Scientist: The surface in question on our target, arylsulfate sulfotransferase, takes in a helical stretch, the loop after it, and a turn near the N-terminus.

The target sequence is: MQKRSLSIAGHRTSIALEPEFWAGLEAIAAERRLSLASLVREIDETRTVQNLSSALRLFVLAFYRDQRIG

The starting antibody Fv is: VH: QVHLVQSGAEVKEPGSSVTVSCKASGGSSNSRVISWVRQAPGQGLEWMGGISSLIGTATSAQRFQGRVTFTADESTTTVYMDLSSLRSDDTAVYYCARGGYDDDDDDDSSYSYYAESWGQGTLVTVSS VL: EIVMTQSPATLSLSSGERATLSCRASRSVDSVLAWYQQKPGQAPRLLIYDASKRATGFSARFAGSGSGTEFTLTISSLQSEDSAIYYCQQYFDKPNKTFGQGTKVEIK

Structure prediction before any mutation:
Amino acid sequence: MQKRSLSIAGHRTSIALEPEFWAGLEAIAAERRLSLASLVREIDETRTVQNLSSALRLFVLAFYRDQRIG
Amino acid sequence: QVHLVQSGAEVKEPGSSVTVSCKASGGSSNSRVISWVRQAPGQGLEWMGGISSLIGTATSAQRFQGRVTFTADESTTTVYMDLSSLRSDDTAVYYCARGGYDDDDDDDSSYSYYAESWGQGTLVTVSS
Amino acid sequence: EIVMTQSPATLSLSSGERATLSCRASRSVDSVLAWYQQKPGQAPRLLIYDASKRATGFSARFAGSGSGTEFTLTISSLQSEDSAIYYCQQYFDKPNKTFGQGTKVEIK
């Protein structure tokens, strides 16, 4: 578990993810030409689950699953 | 400054579906989340959901689950709301709206999830 | 889901009077609350965001305050163009970003 503190829409939020998920998020952000904070903010705004760490892991999983299918 | 232009009014029969489009123009090409809000005649505002065209994620209010779908076409900067199994109580003006966008990567002193810019609205009438 | 309750339903006042509109959340929404103004036949217009920050184009007569579950919109000197319906909205919750039912402000 690796903790990072991010400002998400004006709130300091502490997020704990495994390093592999942080690396996944960073790679996705780079591909989309977004900052990590901006990517997390977009996921936070559109998430359907209450736990942000869970939403982030699911997003990374879905992103790489969709690449393999496509 | 961002302009949101919606498709024209529609008259629908019960049981059918409707698609309302919302095209963003002007302002930053990095438009993020488009929210959808409806208002039945003489009634208040009802949040329906939203979609990020940049990351392809969407969410909807629970009461619309299974009936509403949001999609986006980034090449035309247009998002779509599809509402199926229409009923007479779906008669409403449907608005798209966009939150404030902060392009600061490090910090944001305000929440960007409020609806800053609004489309002109699309009246959908479902015959009784 | 967080329920937003506005009061009064209608506020009928004379020009120059002070209007006070209330918005109550069923659970804390911190300061993650907006107010919108809607005139007949028009789309809503953002008035206040983050409970107290005024949107561009609105005079200092409009002030928002509150946090947690209780919020207030004050119009310090009502003018005829302020006649509208005012809605609060919380955007704290995930996924629902619920609105209050509105307060209609009328000028006598």
């Amino acid at each position: 578990m690796q903790k990072r503190s991010l400002s998400i829409a004006g709130h300091r939020t502490s997020i704990a993810l495994e390093p592999e998920f942080w690396a996944g998020l960073e790679a996705i952000a780079a591909e989309r030409r977004l900052s990590l904070a901006s990517l997390v903010r977009e996921i936070d705004e559109t998430r359907t689950v209450q736990n942000l760490s869970s939403a982030l892991r699911l997003f990374v999983l879905a992103f790489y699953r969709d690449q393999r299918i496509g | 400054q961002v302009h949101l232009v919606q498709s024209g009014a529609e008259v629908k029969e019960p049981g059918s579906s409707v698609t309302v489009s919302c095209k963003a123009s002007g302002g930053s090409s990095n438009s993020r989340v488009i929210s959808w809000v409806r208002q039945a005649p003489g009634q208040g505002l009802e949040w329906m959901g939203g979609i990020s065209s940049l990351i392809g994620t969407a969410t909807s209010a629970q009461r619309f689950q299974g009936r509403v779908t949001f999609t986006a076409d980034e090449s035309t900067t247009t998002v779509y709301m599809d509402l199926s199994s229409l009923r007479s109580d779906d008669t409403a003006v449907y608005y798209c709206a966009r939150g404030g966008y902060d392009d600061d990567d490090d910090d944001d002193s305000s929440y960007s999830y409020y609806a800053e810019s609004w489309g002109q609205g699309t009246l959908v009438t479902v015959s009784s | 889901e967080i329920v937003m309750t506005q009061s009064p339903a209608t506020l009928s006042l004379s020009s120059g009077e002070r209007a006070t509109l209330s918005c109550r959340a069923s659970r804390s929404v911190d300061s993650v609350l907006a107010w919108y103004q809607q005139k007949p036949g028009q789309a809503p217009r953002l008035l206040i965001y983050d409970a107290s920050k005024r949107a561009t184009g609105f005079s200092a007569r409009f002030a928002g305050s509150g946090s947690g579950t209780e919020f207030t919109l004050t119009i310090s000197s009502l003018q005829s163009e302020d006649s509208a319906i005012y809605y609060c909205q919380q955007y704290f919750d995930k996924p629902n970003k619920t609105f209050g039912q509105g307060t209609k402000v009328e000028i006598k």

Colleague: Every structure and binding effect we discuss is computed, not measured. Numbering runs sequentially along each chain; binder residues carry VH or VL, and the others are the target's. Each design is compared with the template, the best so far. The starting one has no reliable pose on the target.

Scientist: Then VH Ser110, in CDR-H3, has no known partner. Does VH serine 110 to tyrosine disrupt association?

Colleague: Yes, association is predicted to weaken. There is still no reliable pose, so contacts cannot say why.

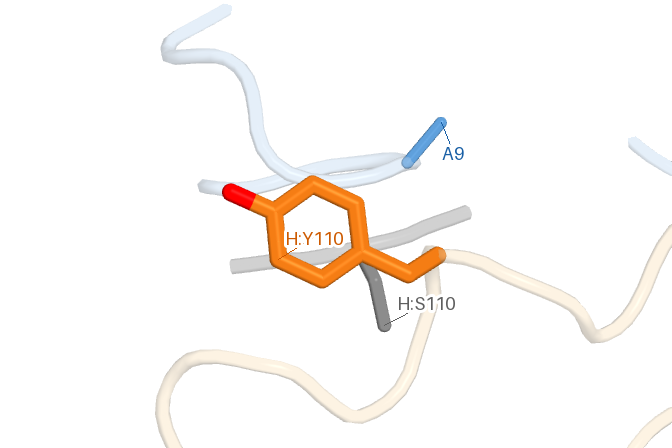
VH serine 110 to tyrosine near Ala9, with the old side chain gray, the new one orange and target residues blue. Dashes in these pictures mark polar contacts in a single prediction; the text goes by what most predictions agree on, which may be fewer bonds.

Scientist: VH Tyr113, in the same loop, also lacks defined contacts. Is VH tyrosine 113 to alanine expected to keep, gain or lose binding?

Colleague: Likely to keep it. The pose remains uncertain, and removing the ring makes no evident difference.

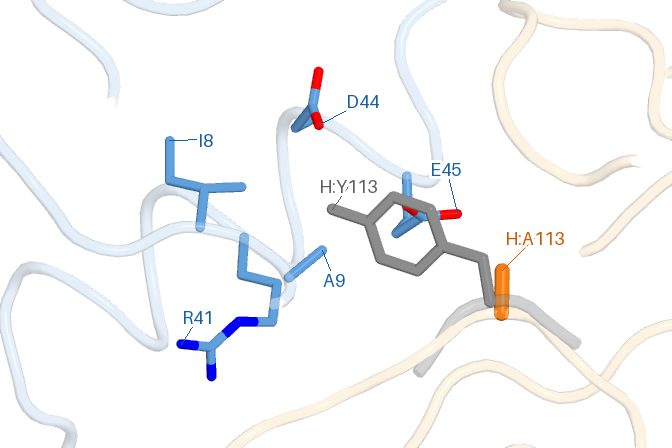
VH tyrosine 113 to alanine, with Ala9, Arg41, Asp44 and Glu45.

Scientist: In CDR-H2, VH Ser52 has no assignable partner either. Does VH serine 52 to lysine render the binder less effective?

Colleague: Yes, less effective, by prediction. Without a settled pose, I cannot tell whether length or charge is responsible.

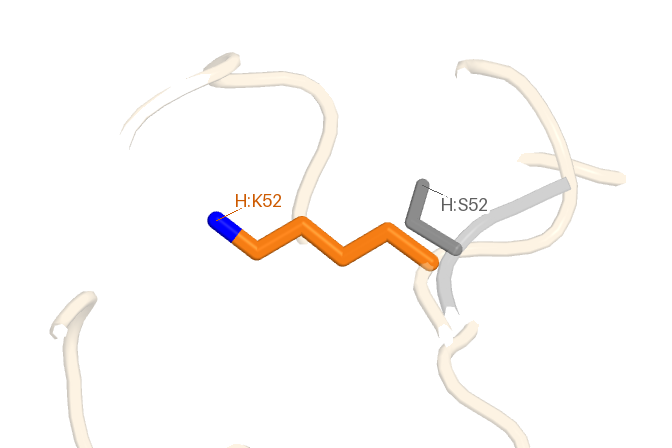
VH serine 52 to lysine, with the old binder overlaid on the new pose.

Scientist: VL Pro95, in CDR-L3, is likewise unplaced. If the template acquires VL proline 95 to methionine, which way does binding move?

Colleague: Upward, most likely, and this becomes the template. A credible pose appears, with VL Met95 against Thr48, Val49 and Gln50. A long, flexible, nonpolar side chain probably molds to that loop, and losing proline may also free the backbone.

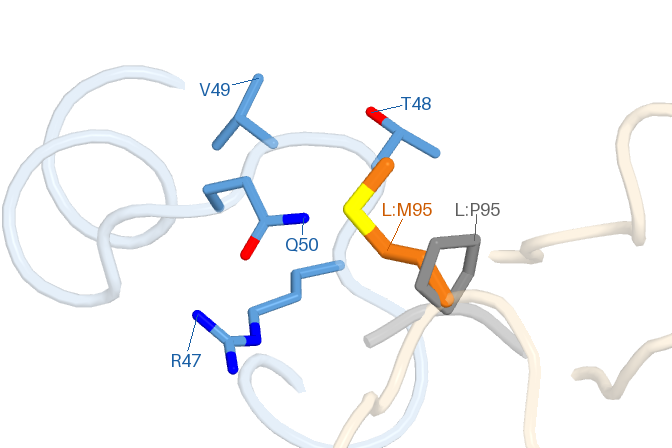
VL proline 95 to methionine, with Thr48, Val49 and Gln50.

Scientist: VH Thr59, in CDR-H2, rests on Thr46 and hydrogen-bonds to the Arg47 backbone. Consider VH threonine 59 to histidine. Does it raise, lower or preserve binding?

Colleague: It preserves predicted binding, so the template stays. Histidine keeps Thr46 and bonds to the Glu45 backbone instead, apparently an even trade. VH Asp108 also loses contact with Ala37.

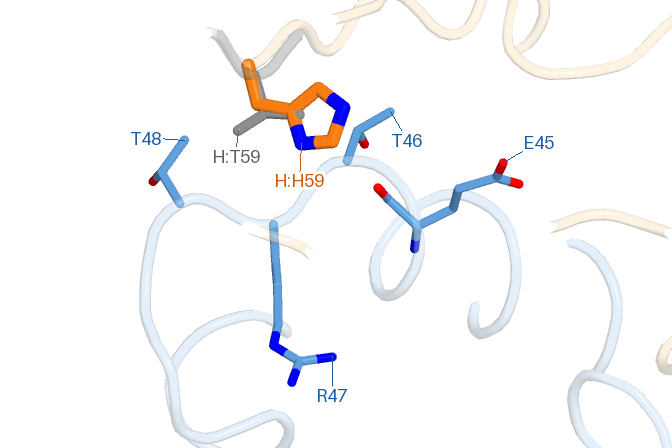
VH threonine 59 to histidine, with Glu45, Thr46 and Arg47.

Scientist: Pair that mutation with VH tyrosine 111 to glycine, removing a CDR-H3 ring that lies against Arg41. Would binding suffer?

Colleague: No, it should hold steady, and the template is unchanged. VH His59 behaves as before, VH Gly111 has no lasting contact, and VL Lys94 gains a salt bridge with Asp44. The ring seems dispensable here, or its loss is offset.

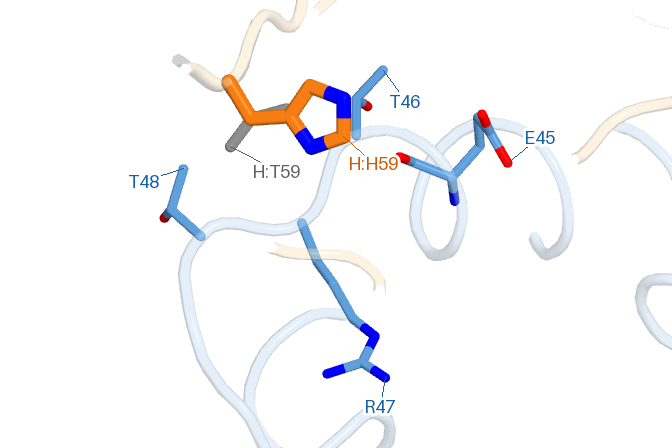
VH threonine 59 to histidine in the double mutant, with Glu45, Thr46 and Arg47.

Scientist: VH Ile55, in CDR-H2, sits against Glu42, Ile43 and Phe59. Does VH isoleucine 55 to threonine disrupt association?

Colleague: Yes, severely in the prediction, and the pose becomes unreliable. Ile43 and Phe59 offer a hydrophobic patch, which the smaller, more polar threonine probably covers poorly.

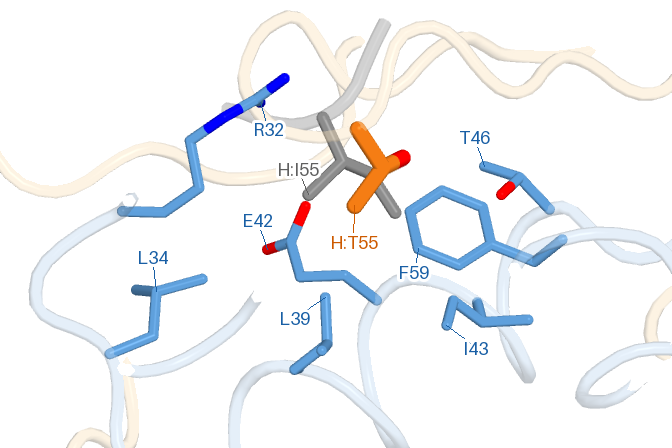
VH isoleucine 55 to threonine, with Leu39, Glu42, Ile43 and Phe59.

Scientist: VH Tyr111 touches Arg41, and VL Met95 touches Thr48, Val49 and Gln50. With VH tyrosine 111 to glutamate plus VL methionine 95 to isoleucine, is binding kept, gained or lost?

Colleague: Likely lost. Yet the glutamate forms a salt bridge with Arg41 and a hydrogen bond to the Ala9 backbone, while isoleucine keeps all three loop partners. VL Lys97 trades its salt bridge with Glu45 for a backbone bond, which may cost something. Neither mutation can be blamed alone, but a new salt bridge evidently guarantees nothing.

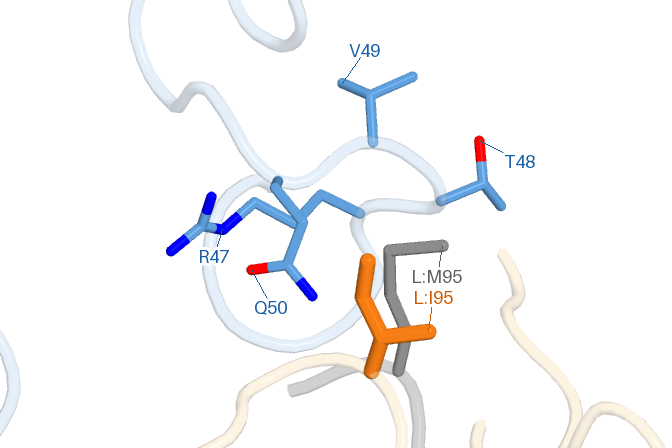
VL methionine 95 to isoleucine, with Thr48, Val49 and Gln50.

Scientist: VH Gly99, in CDR-H3, has no stable contact, and VH Tyr111 still meets Arg41. Does VH glycine 99 to leucine with VH tyrosine 111 to glycine render the binder less effective?

Colleague: No, it is modelled as more effective, and both enter the template. Leucine lies against Glu45, while glycine only grazes Ile8, Ala9, His11 and Asp44. VH Arg32 leaves the like-charged Arg41 and makes a backbone hydrogen bond with Glu42. VH Ser52 reaches Glu42 and VH Tyr101 reaches Ala9, though contacts with Ala37 and Arg41 drop away. Relocating bulk may seat the loop better, but neither mutation is tested alone.

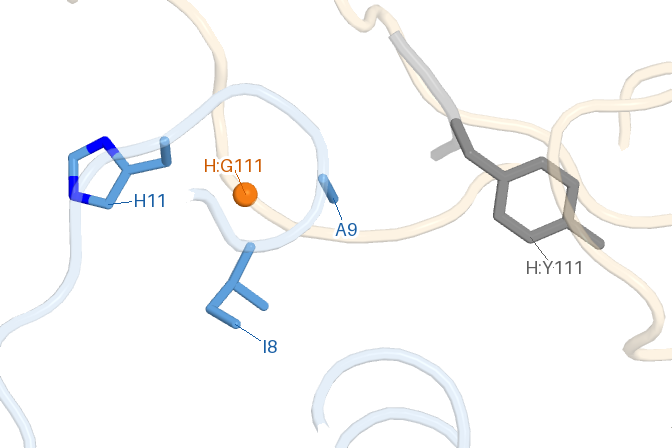
VH tyrosine 111 to glycine, with Ile8, Ala9 and His11 and the old binder overlaid on the new pose.

Scientist: VH Ile55 now touches Leu39 as well as Glu42, Ile43 and Phe59. If the template acquires VH isoleucine 55 to arginine, where does binding go?

Colleague: Sharply downward, most likely, with no dependable pose left. Arginine could in principle pair with Glu42, but the patch is mostly nonpolar. As with threonine, losing a snug hydrophobic fit is the probable cause.

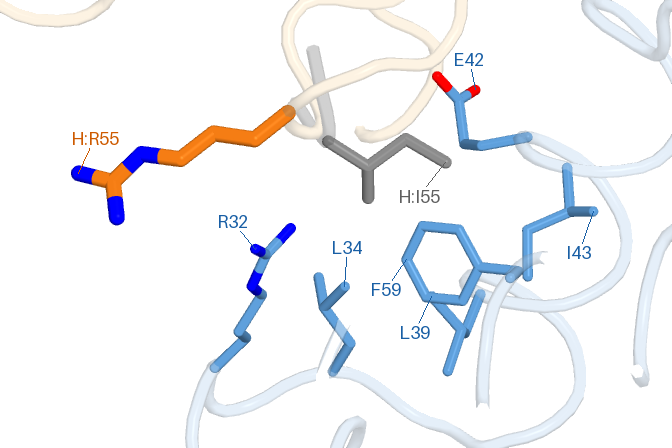
VH isoleucine 55 to arginine, overlaid on the earlier pose, with Leu39, Glu42, Ile43 and Phe59.

Scientist: VH Thr59 still contacts Thr46 and the Arg47 backbone. Consider VH threonine 59 to histidine on this template. Is binding raised, lowered or preserved?

Colleague: Raised, in the prediction, and histidine is carried forward. It only packs against Thr46, with no hydrogen bond, so contacts do not explain the gain. Since it was neutral earlier, its value seems to depend on the remodelled CDR-H3.

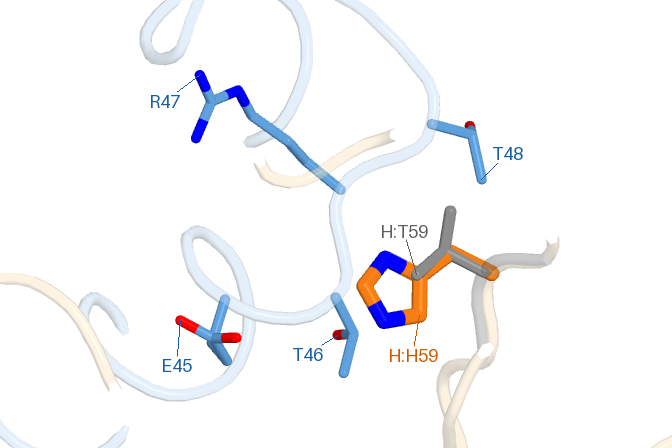
VH threonine 59 to histidine, with Thr46 and Arg47.

Scientist: VH Gly111 just brushes Ile8, Ala9, His11 and Asp44. With VH glycine 111 to isoleucine, would binding suffer?

Colleague: Yes, predicted binding suffers badly. The new residue makes backbone hydrogen bonds with Ala9 and Gly10, but VH Tyr101 loses Ala9 and its bond to Arg41, and VH Ser109 loses Gly10. The branched side chain probably displaces its neighbors.

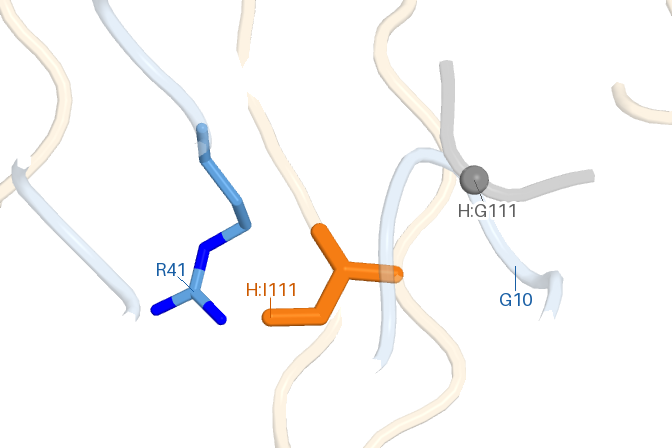
VH glycine 111 to isoleucine, with Gly10 and Arg41 and the old binder overlaid on the new pose.

Scientist: Starting from those same light contacts, does VH glycine 111 to serine disrupt association?

Colleague: Yes, it is predicted to, though less than isoleucine. Serine skims Ser7, Ala9, Gly10 and Arg41, while VH Tyr101 loses Ala9 and VH Ser109 loses Gly10 and His11. Tyrosine fitted here in an earlier template, but this loop arrangement seems to need glycine's smallness or flexibility.

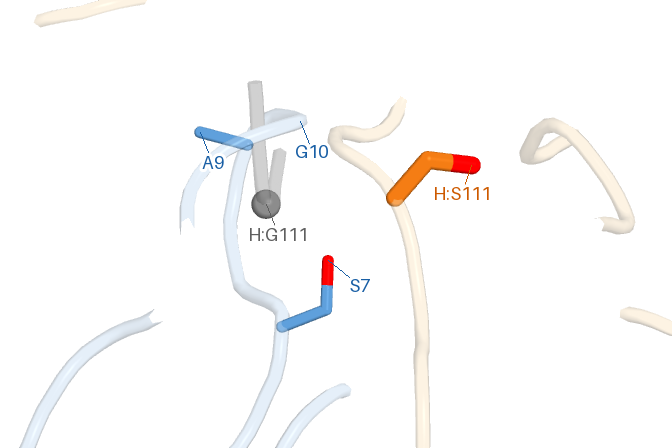
VH glycine 111 to serine, with Ser7, Ala9 and Gly10 and the old binder overlaid on the new pose.

Scientist: VH His59 touches Thr46, and VL Met95 spans Thr48 to Gln50. Should VH histidine 59 to threonine with VL methionine 95 to threonine keep, gain or lose binding?

Colleague: It is likely to lose a great deal. VH Thr59 retains Thr46, but VL Thr95 no longer reaches Gln50. Contacts from VH Ser109 to Gly10, VH Tyr113 to Glu42 and VL Lys94 to Asp44 also go. Undoing the histidine gain presumably contributes, and the shorter VL side chain may add to it.

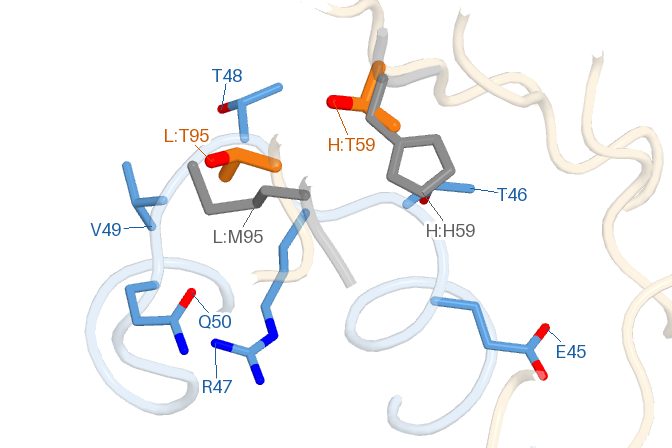
VH histidine 59 to threonine and VL methionine 95 to threonine, with Thr46, Thr48, Val49 and Gln50.

Scientist: VH Tyr101, in CDR-H3, lies against Ala9 and Arg41 and hydrogen-bonds to the latter. Does VH tyrosine 101 to serine render the binder less effective?

Colleague: Yes, less effective in the model. Serine makes no lasting contact, and the pose shifts: VH Ser109 lets go of Gly10 and His11, and VH Arg32 approaches Arg41 again. The ring probably braces the turn and helix together, which a short hydroxyl side chain cannot do.

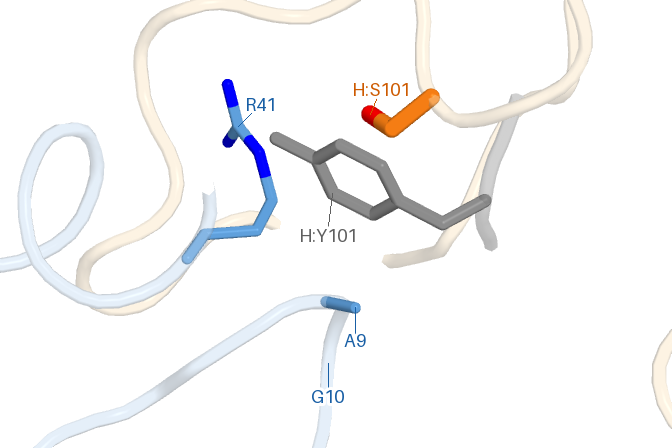
VH tyrosine 101 to serine, with Ala9, Gly10 and Arg41.

Scientist: VH Tyr113 now packs against Ala9 and Glu45, with a hydrogen bond to Glu42 and a backbone one with Glu45. If the template acquires VH tyrosine 113 to leucine, which way does binding move?

Colleague: Upward, most likely, making it the template. Leucine gives up those bonds and nestles against Arg41 and Glu45, while VH Asn30 gains a backbone hydrogen bond with Arg41. Charged side chains have nonpolar stems, which leucine may fit better. The neutral alanine result, lacking a pose, says little about this fit.

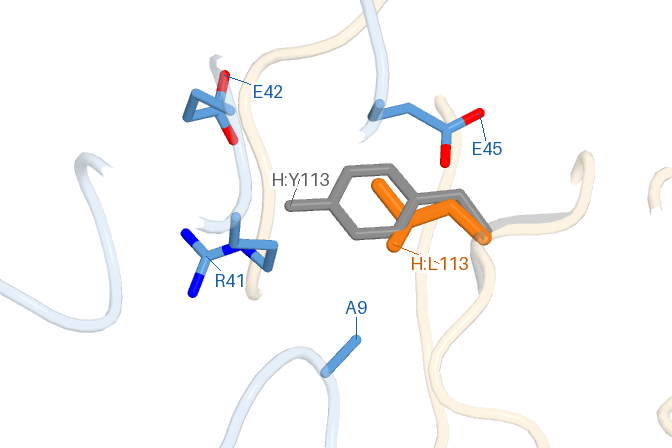
VH tyrosine 113 to leucine, with Ala9, Arg41, Glu42 and Glu45.

Scientist: VL Ser31, in CDR-L1, has no regular contact with the target. Consider VL serine 31 to glycine. Is binding raised, lowered or preserved?

Colleague: Preserved, by prediction, so the template stays. Glycine makes no contact either, as expected away from the interface.

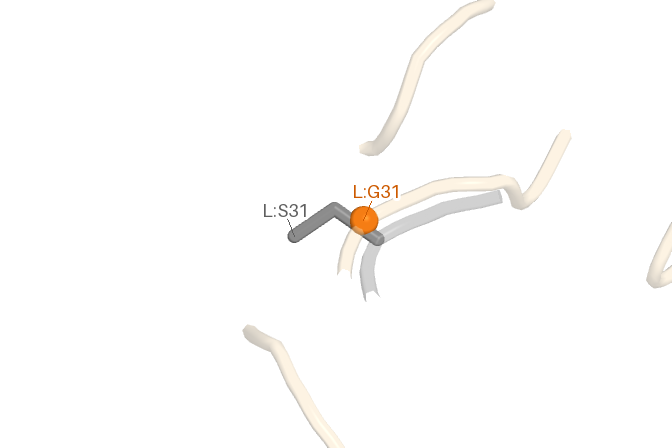
VL serine 31 to glycine, with no target residue close enough to show.

Scientist: Which design is best overall?

Colleague: The one carrying VL Met95 with VH His59, Leu99, Gly111 and Leu113. It has a well-defined modelled interface and is predicted to bind far better than the start.

Its sequence is: VH: QVHLVQSGAEVKEPGSSVTVSCKASGGSSNSRVISWVRQAPGQGLEWMGGISSLIGTAHSAQRFQGRVTFTADESTTTVYMDLSSLRSDDTAVYYCARLGYDDDDDDDSSGSLYAESWGQGTLVTVSS VL: EIVMTQSPATLSLSSGERATLSCRASRSVDSVLAWYQQKPGQAPRLLIYDASKRATGFSARFAGSGSGTEFTLTISSLQSEDSAIYYCQQYFDKMNKTFGQGTKVEIK

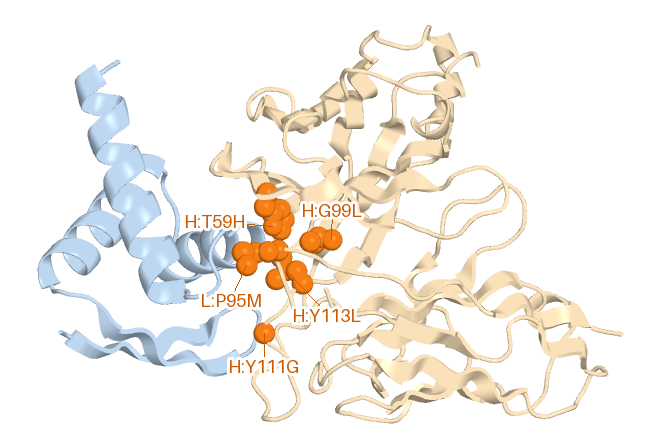
The final complex, with the target pale blue, the binder pale orange and the mutated side chains as orange spheres.

Scientist: So what does this target want from a binder?

Colleague: The predictions favor nonpolar packing, even on a charged surface. VH Ile55 covers Leu39, Ile43 and Phe59, VL Met95 lies along Thr48 to Gln50, and VH Leu99 and Leu113 meet Glu45, the latter also Arg41. VH Tyr101 supplies a hydrogen-bonding ring between Ala9 and Arg41, and VH His59 suits Thr46 in this setting. VL Lys94 and Lys97 add salt bridges with Asp44 and Glu45, though neither is tested by mutation.

They argue against polar or charged replacements for VH Ile55, shrinking VH Tyr101, and adding a side chain at VH Gly111 in this loop arrangement. New hydrogen bonds and salt bridges do not appear to pay when neighboring contacts are lost.